The target is ribosomal protein L6 from Pentapetalae.

Target sequence: MEAQFFRFLKIVGVGFKARAESEGRLLFLKLGYSHEVELSVPPAVRVFCFKPNVICCTGIDKQRVHQFAAAVRSCKPPEVYKGKGIMYVDEVIKKKQGKKSK

Starting binder sequence: SDDDYSPAQLRARIAMYKELIAGGKRQIRLHKRRLARAKAMLAAAIGAGSSGSEIRRLRRKVIAYREMAREARNILRQFRRILRRLRRALARR

Computed backbone of the complex, before any changes:
Amino acid sequence: MEAQFFRFLKIVGVGFKARAESEGRLLFLKLGYSHEVELSVPPAVRVFCFKPNVICCTGIDKQRVHQFAAAVRSCKPPEVYKGKGIMYVDEVIKKKQGKKSK
Amino acid sequence: SDDDYSPAQLRARIAMYKELIAGGKRQIRLHKRRLARAKAMLAAAIGAGSSGSEIRRLRRKVIAYREMAREARNILRQFRRILRRLRRALARR
Repeated sequence: MEAQFFRFLKIVGVGFKARAESEGRLLFLKLGYSHEVELSVPPAVRVFCFKPNVICCTGIDKQRVHQFAAAVRSCKPPEVYKGKGIMYVDEVIKKKQGKKSK
Repeated sequence: SDDDYSPAQLRARIAMYKELIAGGKRQIRLHKRRLARAKAMLAAAIGAGSSGSEIRRLRRKVIAYREMAREARNILRQFRRILRRLRRALARR
């Protein structure tokens, strides 16, 4: 039994990035606003920035991990269609289209 | 479900998880280095007779970096499971 849950987010957008500080207890987001967005990470959750545009939220409580990941996503939800913003890395394209925009 | 992905999508996800595993290994190395440094700073603070609050602060850092290394290792284990699953799905195509 694994006592650790995680949710990964990616940030899409020029100049958008994240950093984690205070041993994963503070998260800072550059999202094109005039200021950085600062989030305090709740107990039982920790954040890692595996890359400047890849955020991992992890912890022993699945609901708290998912709630915090949703709060992060809500800071800049994906724009309609082009998808600039914060989204989950495990999002699935449901249609298997052979067409490409080549 | 993995069977909803096209072969091209499966290959892209496999590459993504391989990069995430590499990133996780770098995270483990980073946290182990920070752990060793925090232990050394704690030892030096004890030897210098530093305040109790400073010693408690450094002990908390030691605990945190130990936990962060463990957490990163657990995530890598999960990523390796996902990678195996994706590779099996690709092989069925």

All structures and binding changes here are computed rather than measured, and reflect how a predictive model rates each mutant's interface.

The first mutant, Ser6→Trp/Gln9→Tyr, alters the binder's opening loop and first helix. Ser6 has no stable contact with the target, while Gln9 grazes target Ile93 and Lys95. Judged against the parent sequence, the mutant's predicted hold is far looser. No reliable bound arrangement emerges. Two large rings may crowd this end of the interface, but neither can be blamed individually.

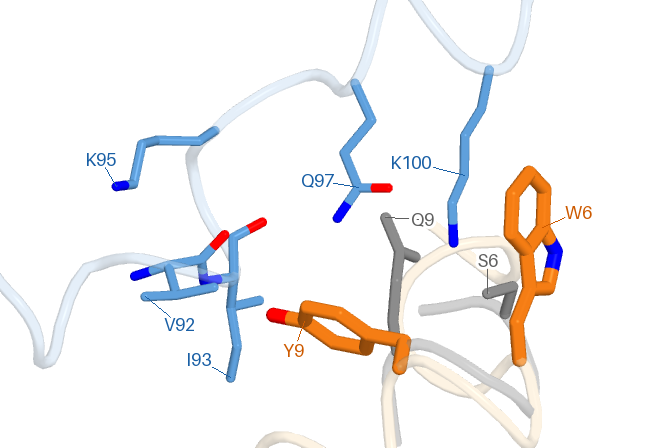
Ser6→Trp/Gln9→Tyr, with old side chains in gray, new ones in orange, and target residues including Ile93, Lys95 and Gln97 in blue. These views use one predicted model apiece and draw its polar contacts as dashes; the text counts only contacts that most of the models share.

Tyr5→Val/Met68→Gly shrinks two binder residues: Tyr5 in the loop, which rests on target Val92, and Met68 in the second helix, which lies against target Glu23, Arg46 and Phe48. The predicted effect is unfavorable for binding. The binder sits differently, with Val5 finding no lasting partner and Gly68 only brushing target Val89. Glycine removes side-chain packing and tends to destabilize helices, so it is the likelier cause, though the pair does not isolate it.

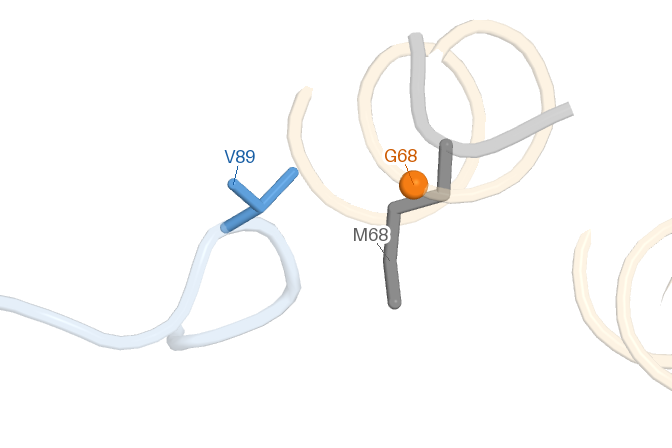
Met68→Gly near target Val89, with the old binder laid onto the new pose.

Glu67→Tyr replaces an acid on the binder's second helix that forms a salt bridge with target Arg46. Here the substitution sharply lowers predicted binding. The binder can no longer be placed with confidence. Tyrosine both removes the charge and adds a bulky ring, and either change could be responsible.

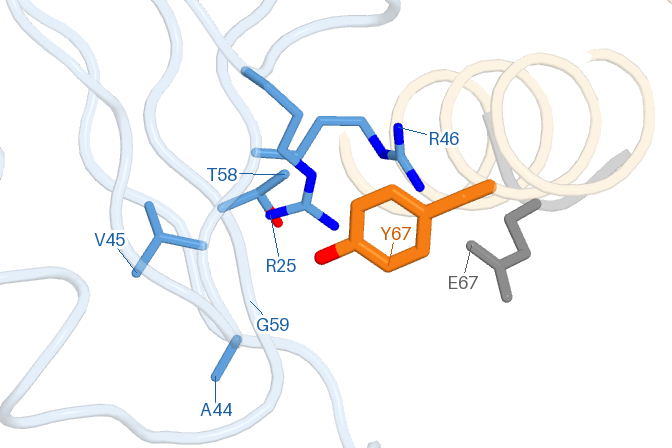
Glu67→Tyr laid onto the earlier design's pose, with target residues including Arg25, Arg46 and Thr58.

In Tyr5→Leu/Gln9→Glu, the binder exchanges the ring touching target Val92 and the amide at the edge of target Ile93 and Lys95. Compared with the parent sequence, the modelled hold is neither firmer nor looser, and the pair is not kept. Neither new residue makes a persistent contact, which suggests that the original ones contribute little in this arrangement.

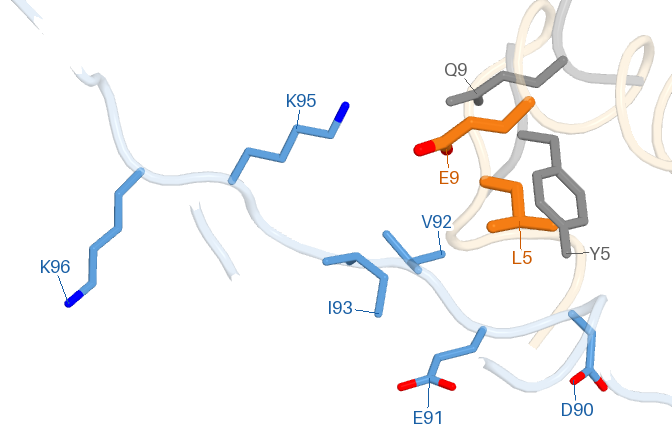
Tyr5→Leu/Gln9→Glu beside target residues including Val92, Ile93 and Lys95.

Ile75→Trp enlarges a residue of the binder's second helix that nestles among Phe6, Phe8, Phe50 and Thr58 on the target's strands. The computed effect is strongly unfavorable for binding. The prediction yields no dependable complex. This largely aromatic patch suits a hydrophobic partner, but probably lacks room for tryptophan's rigid double ring.

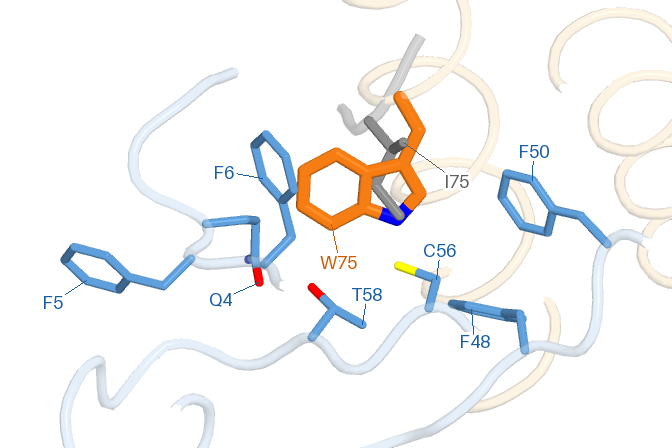
Ile75→Trp among target residues including Phe6, Phe48, Phe50 and Thr58.

Gly24→Leu/Glu71→Gln changes both binder helices. Gly24 skims target Phe50, while Glu71 lies against target Gln4, Arg46 and Phe48, with a backbone hydrogen bond to Gln4 and a salt bridge to Arg46. Here the pair greatly lowers expected binding. With no trustworthy arrangement to inspect, either crowding by leucine or the loss of glutamate's charge could be the reason.

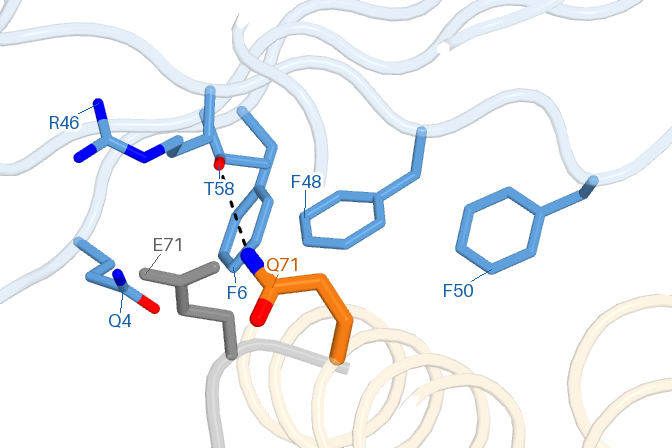
Glu71→Gln with target residues including Gln4, Arg46 and Phe48.

Gln27→Ser shortens a side chain on the binder's first helix that leans on target Phe50. Against the parent sequence, this mutant's predicted grip is much looser. Its position on the target becomes uncertain. Although glutamine is polar, its methylene groups and flat amide can cover part of an aromatic ring, and serine is probably too short to do so.

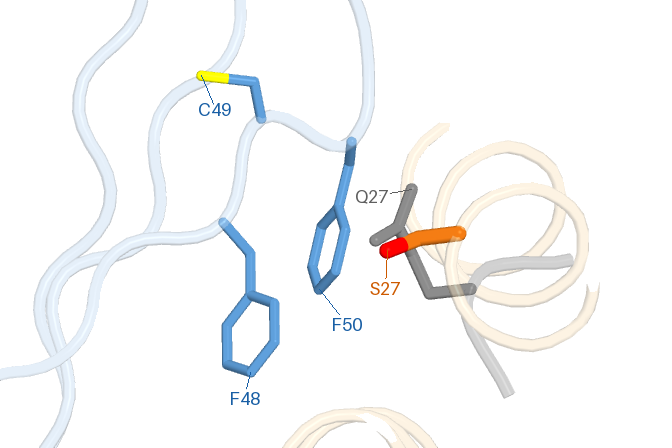
Gln27→Ser beside target Phe48, Cys49 and Phe50.

Tyr5→Ile/Arg77→Asp replaces the binder's contact with target Val92 and reverses the charge of a second-helix residue that has no regular target partner. The predicted effect is neutral for binding, so the parent sequence stays. Neither new side chain engages the target steadily, and binder Ile75 loses touch with target Phe50. Tyr5 again looks dispensable, which strengthens the suspicion that Met68→Gly caused the loss seen with Tyr5→Val/Met68→Gly.

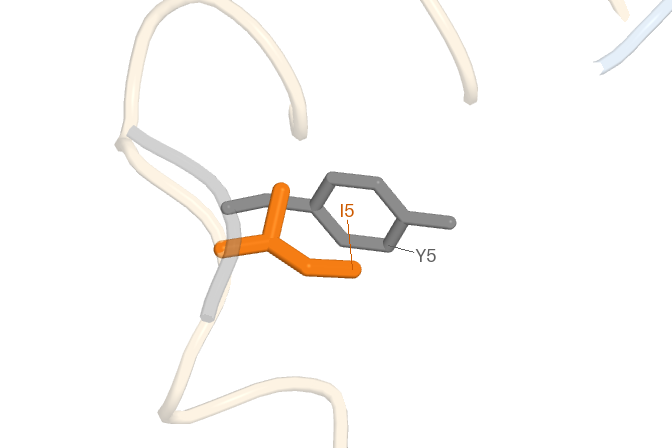
Tyr5→Ile, with the old binder laid onto the new pose and no target residue close enough to draw.

Glu67→His/Arg70→Tyr alters neighboring turns of the binder's second helix, where Glu67 pairs with target Arg46 and Arg70 makes no consistent contact. Here the substitutions lower modelled binding by a wide margin. No convincing complex is found. Both replacements of Glu67 trade an acid for a ring, so charge and shape remain entangled as explanations, and Tyr70 may add a cost of its own.

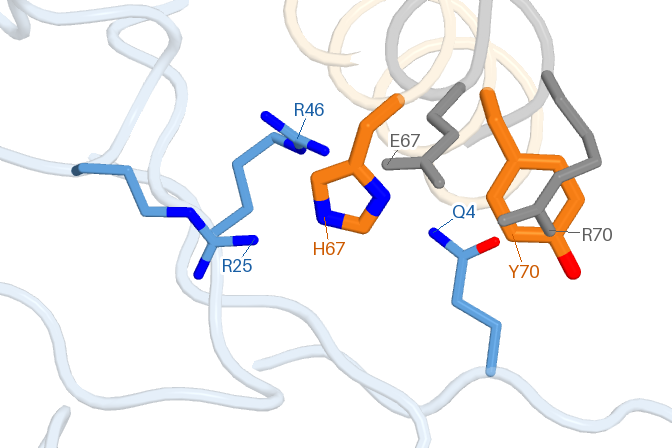
Glu67→His/Arg70→Tyr laid onto the earlier design's pose, near target Gln4, Arg25 and Arg46.

Tyr65→Gln removes a ring on the binder's second helix that both presses against and hydrogen-bonds to Glu23 in a target loop. Relative to the parent sequence, the computed hold is far looser. Gln65 hardly reaches Glu23, and binder Lys61 loses its salt bridge to the same residue. Tyrosine seems to support this cluster with a reach and flat surface that glutamine lacks.

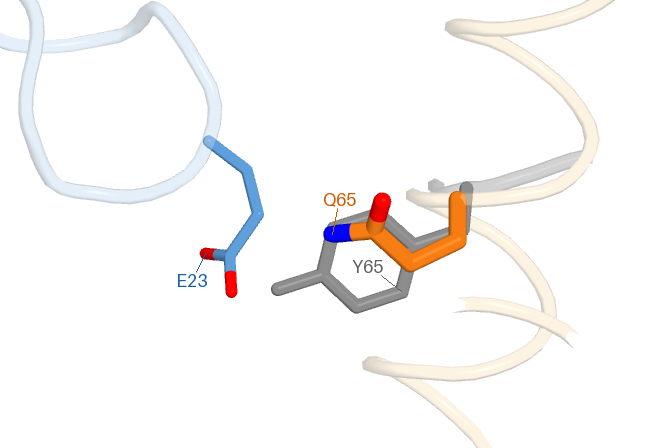
Tyr65→Gln next to target Glu23.

Arg77→Leu puts a hydrophobic side chain at a second-helix position where the binder has no sustained target contact. The expected effect is neutral for binding, and the substitution is set aside. Leucine also finds no partner. Since arginine, aspartate and leucine fare alike, the position probably lies outside the working interface.

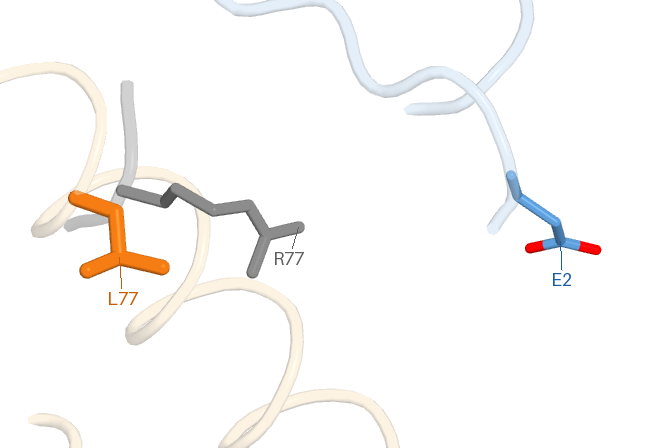
Arg77→Leu with target Glu2.

Arg13→Met removes a charge from the binder's first helix, where arginine lightly touches target Val89, Asp90 and Glu91. Here the substitution raises predicted binding, and the mutant becomes the parent sequence. The binder shifts, bringing both its Met13 and its Met16 against target Ile93. A flexible nonpolar side chain plausibly suits this hydrophobic spot on the target's helix better than a charged one.

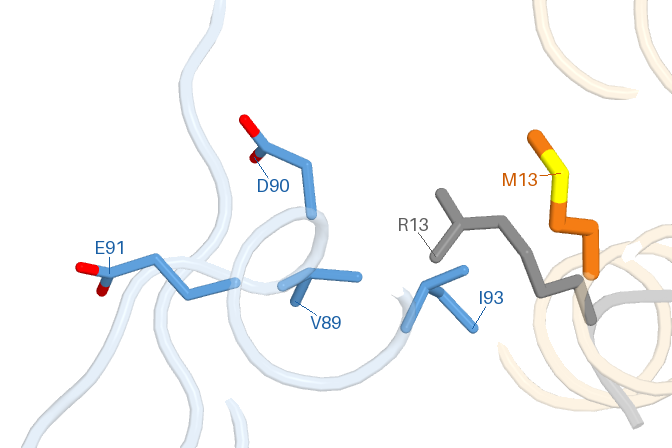
Arg13→Met near target Val89, Asp90, Glu91 and Ile93.

Gln9→Glu turns an amide into an acid on the binder's first helix, where Gln9 now rests against target Gln97. Judged against the new parent sequence, the predicted hold is far looser. The binder has no well-defined placement. The same substitution was tolerated alongside Tyr5→Leu, so the shift may have brought position 9 close enough to the target for a negative charge to be costly.

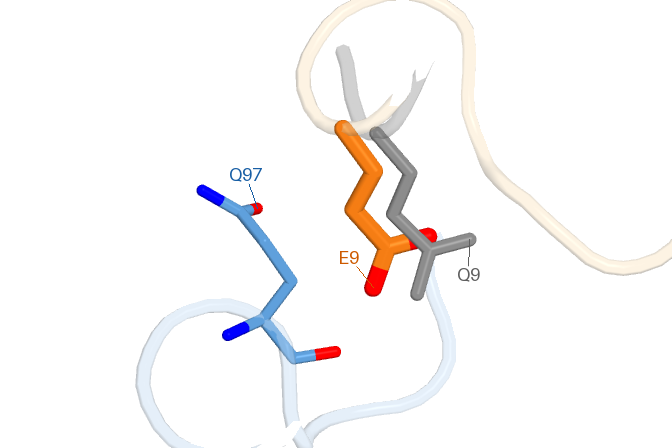
Gln9→Glu beside target Gln97.

Ala64→Gln lengthens a small residue on the binder's second helix that sits against target Glu23. The modelled effect is highly unfavorable for binding. No credible docked structure results. Alanine likely lets the helix approach the target loop closely, leaving too little space for glutamine.

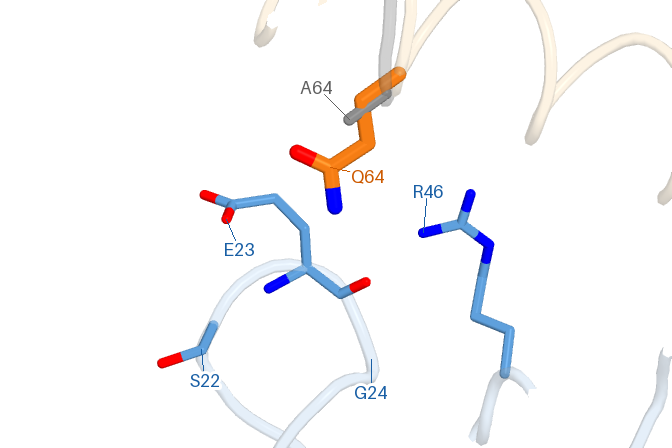
Ala64→Gln laid onto the earlier design's pose, with target Ser22, Glu23, Gly24 and Arg46.

Glu71→Lys/Phe79→Val reverses one charge and removes one ring on the binder's second helix. Glu71 touches target Gln4 and Phe48 and pairs with target Arg46, while Phe79 meets target Phe6 and Phe8. Here the pair greatly raises predicted binding, and both substitutions enter the parent sequence.

Lys71 retains the Phe48 contact and the backbone hydrogen bond to Gln4, but the salt bridges from binder positions 67 and 71 to Arg46 both disappear. Val79 touches only Phe8. Binder Ala72 and Ile75 now reach target Phe48, and binder Asn74 settles against target Gln4. The helix may be seating more snugly, though this mutant alone cannot show which substitution is responsible.

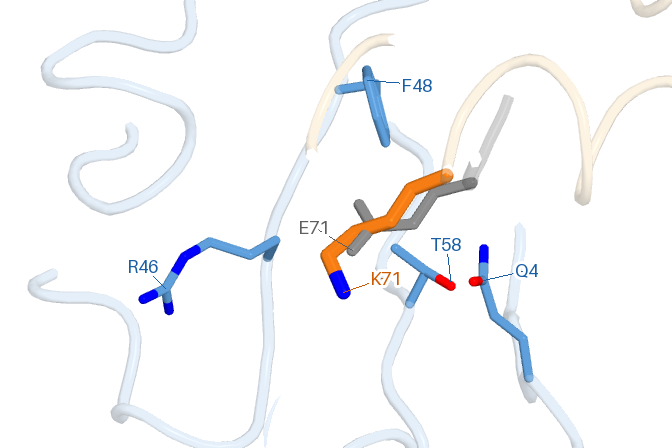
Glu71→Lys with target Gln4, Arg46, Phe48 and Thr58.

Lys71→Glu restores the binder's acid where lysine contacts target Gln4 and Phe48, leaving Val79 in place. Against the parent sequence, the computed hold is about as firm as before, so Lys71 stays. Both salt bridges to target Arg46 return, binder Val79 gains target Phe6, and binder Ile75 loses target Cys56.

Because either charge serves at position 71, Phe79→Val appears to account for the preceding gain, perhaps by relieving crowding. This tolerance also makes Gly24→Leu the likelier source of trouble in Gly24→Leu/Glu71→Gln.

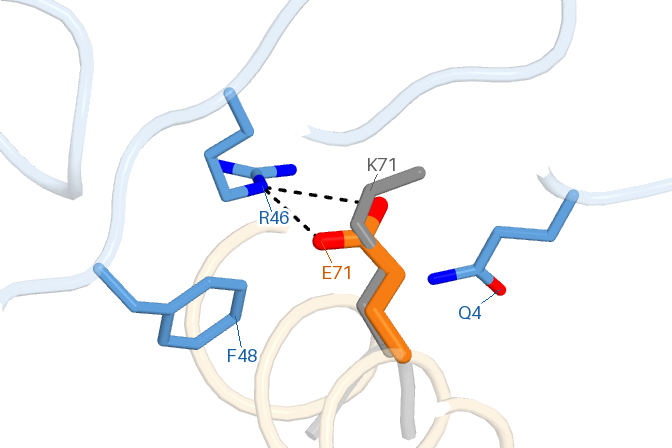
Lys71→Glu beside target Gln4, Arg46 and Phe48.

Gly23→Ile adds a branched side chain where the binder's first helix only just meets target Phe50. The predicted effect is severely unfavorable for binding. The complex cannot be modelled reliably. As with neighboring Gly24, the absence of a side chain may be what allows this helix to lie close to the target's strands.

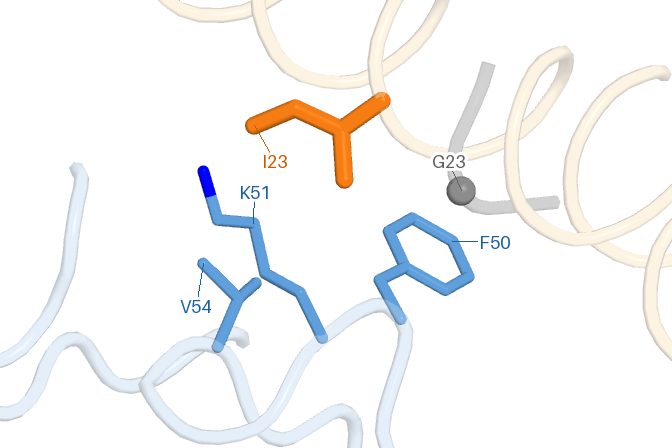
Gly23→Ile near target Phe50, Lys51 and Val54.

Met13→Arg returns the starting residue to a binder position where methionine touches target Ile93. Here the substitution keeps predicted binding roughly steady, and Met13 is retained. Arg13 lies against target Asp90, while binder Met16 loses target Ile93. The new contact may offset the lost ones, or methionine's earlier advantage may matter less once the second helix fits better.

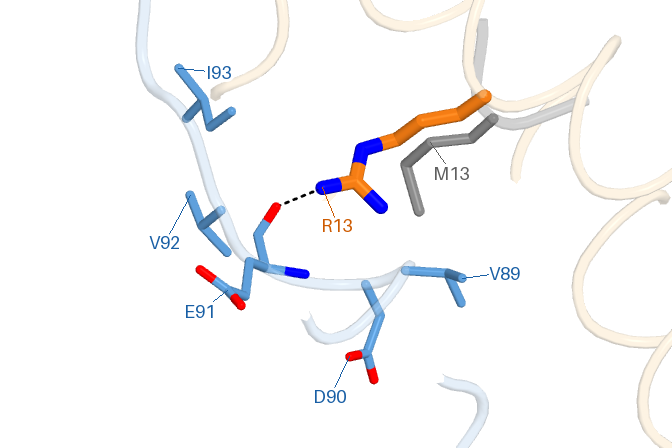
Met13→Arg with target residues including Asp90 and Ile93.

The best design overall carries Arg13→Met/Glu71→Lys/Phe79→Val. It is predicted to bind far better than the starting binder, with a confidently modelled interface.

Final binder sequence: SDDDYSPAQLRAMIAMYKELIAGGKRQIRLHKRRLARAKAMLAAAIGAGSSGSEIRRLRRKVIAYREMARKARNILRQVRRILRRLRRALARR

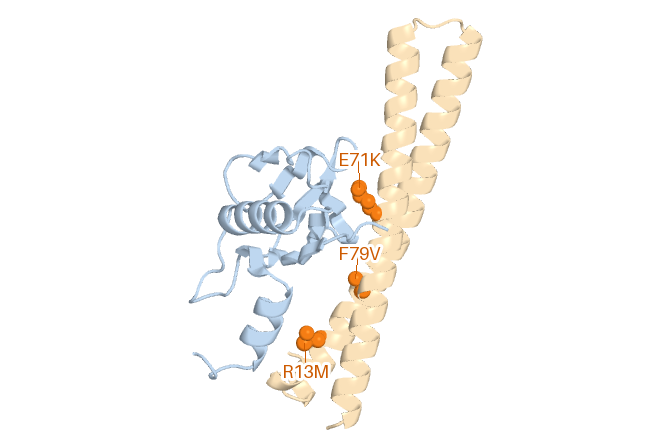
The whole final complex, with the target in pale blue, the binder in pale orange, and side chains that differ from the start as orange spheres.

The predictions favor a binder that covers the target's aromatic strand surface, formed by Phe6, Phe8, Phe48 and Phe50, with moderately sized hydrophobic side chains. Binder Met68, Ile75 and Val79 fill this role, whereas tryptophan at 75 and, apparently, phenylalanine at 79 fit less well. On the first helix, they favor the long polar side chain of Gln27, which in the final model touches target Phe48 and Phe50 and hydrogen-bonds to the backbone of target Cys49. Bulk is best avoided at binder Gly23 and probably Gly24.

Around target Glu23, the preferred binder residues are a small alanine at 64 and a hydrogen-bonding tyrosine at 65. Rings are disfavored at binder position 67, although salt bridges to target Arg46 appear optional and position 71 accepts either lysine or glutamate. Facing the target's helix, the predictions favor keeping binder Gln9 rather than an acid, while methionine at 13 helps in one background and makes little difference in another. Binder positions 5 and 77 tolerate varied side chains in the starting background, with no predicted gain from changing them.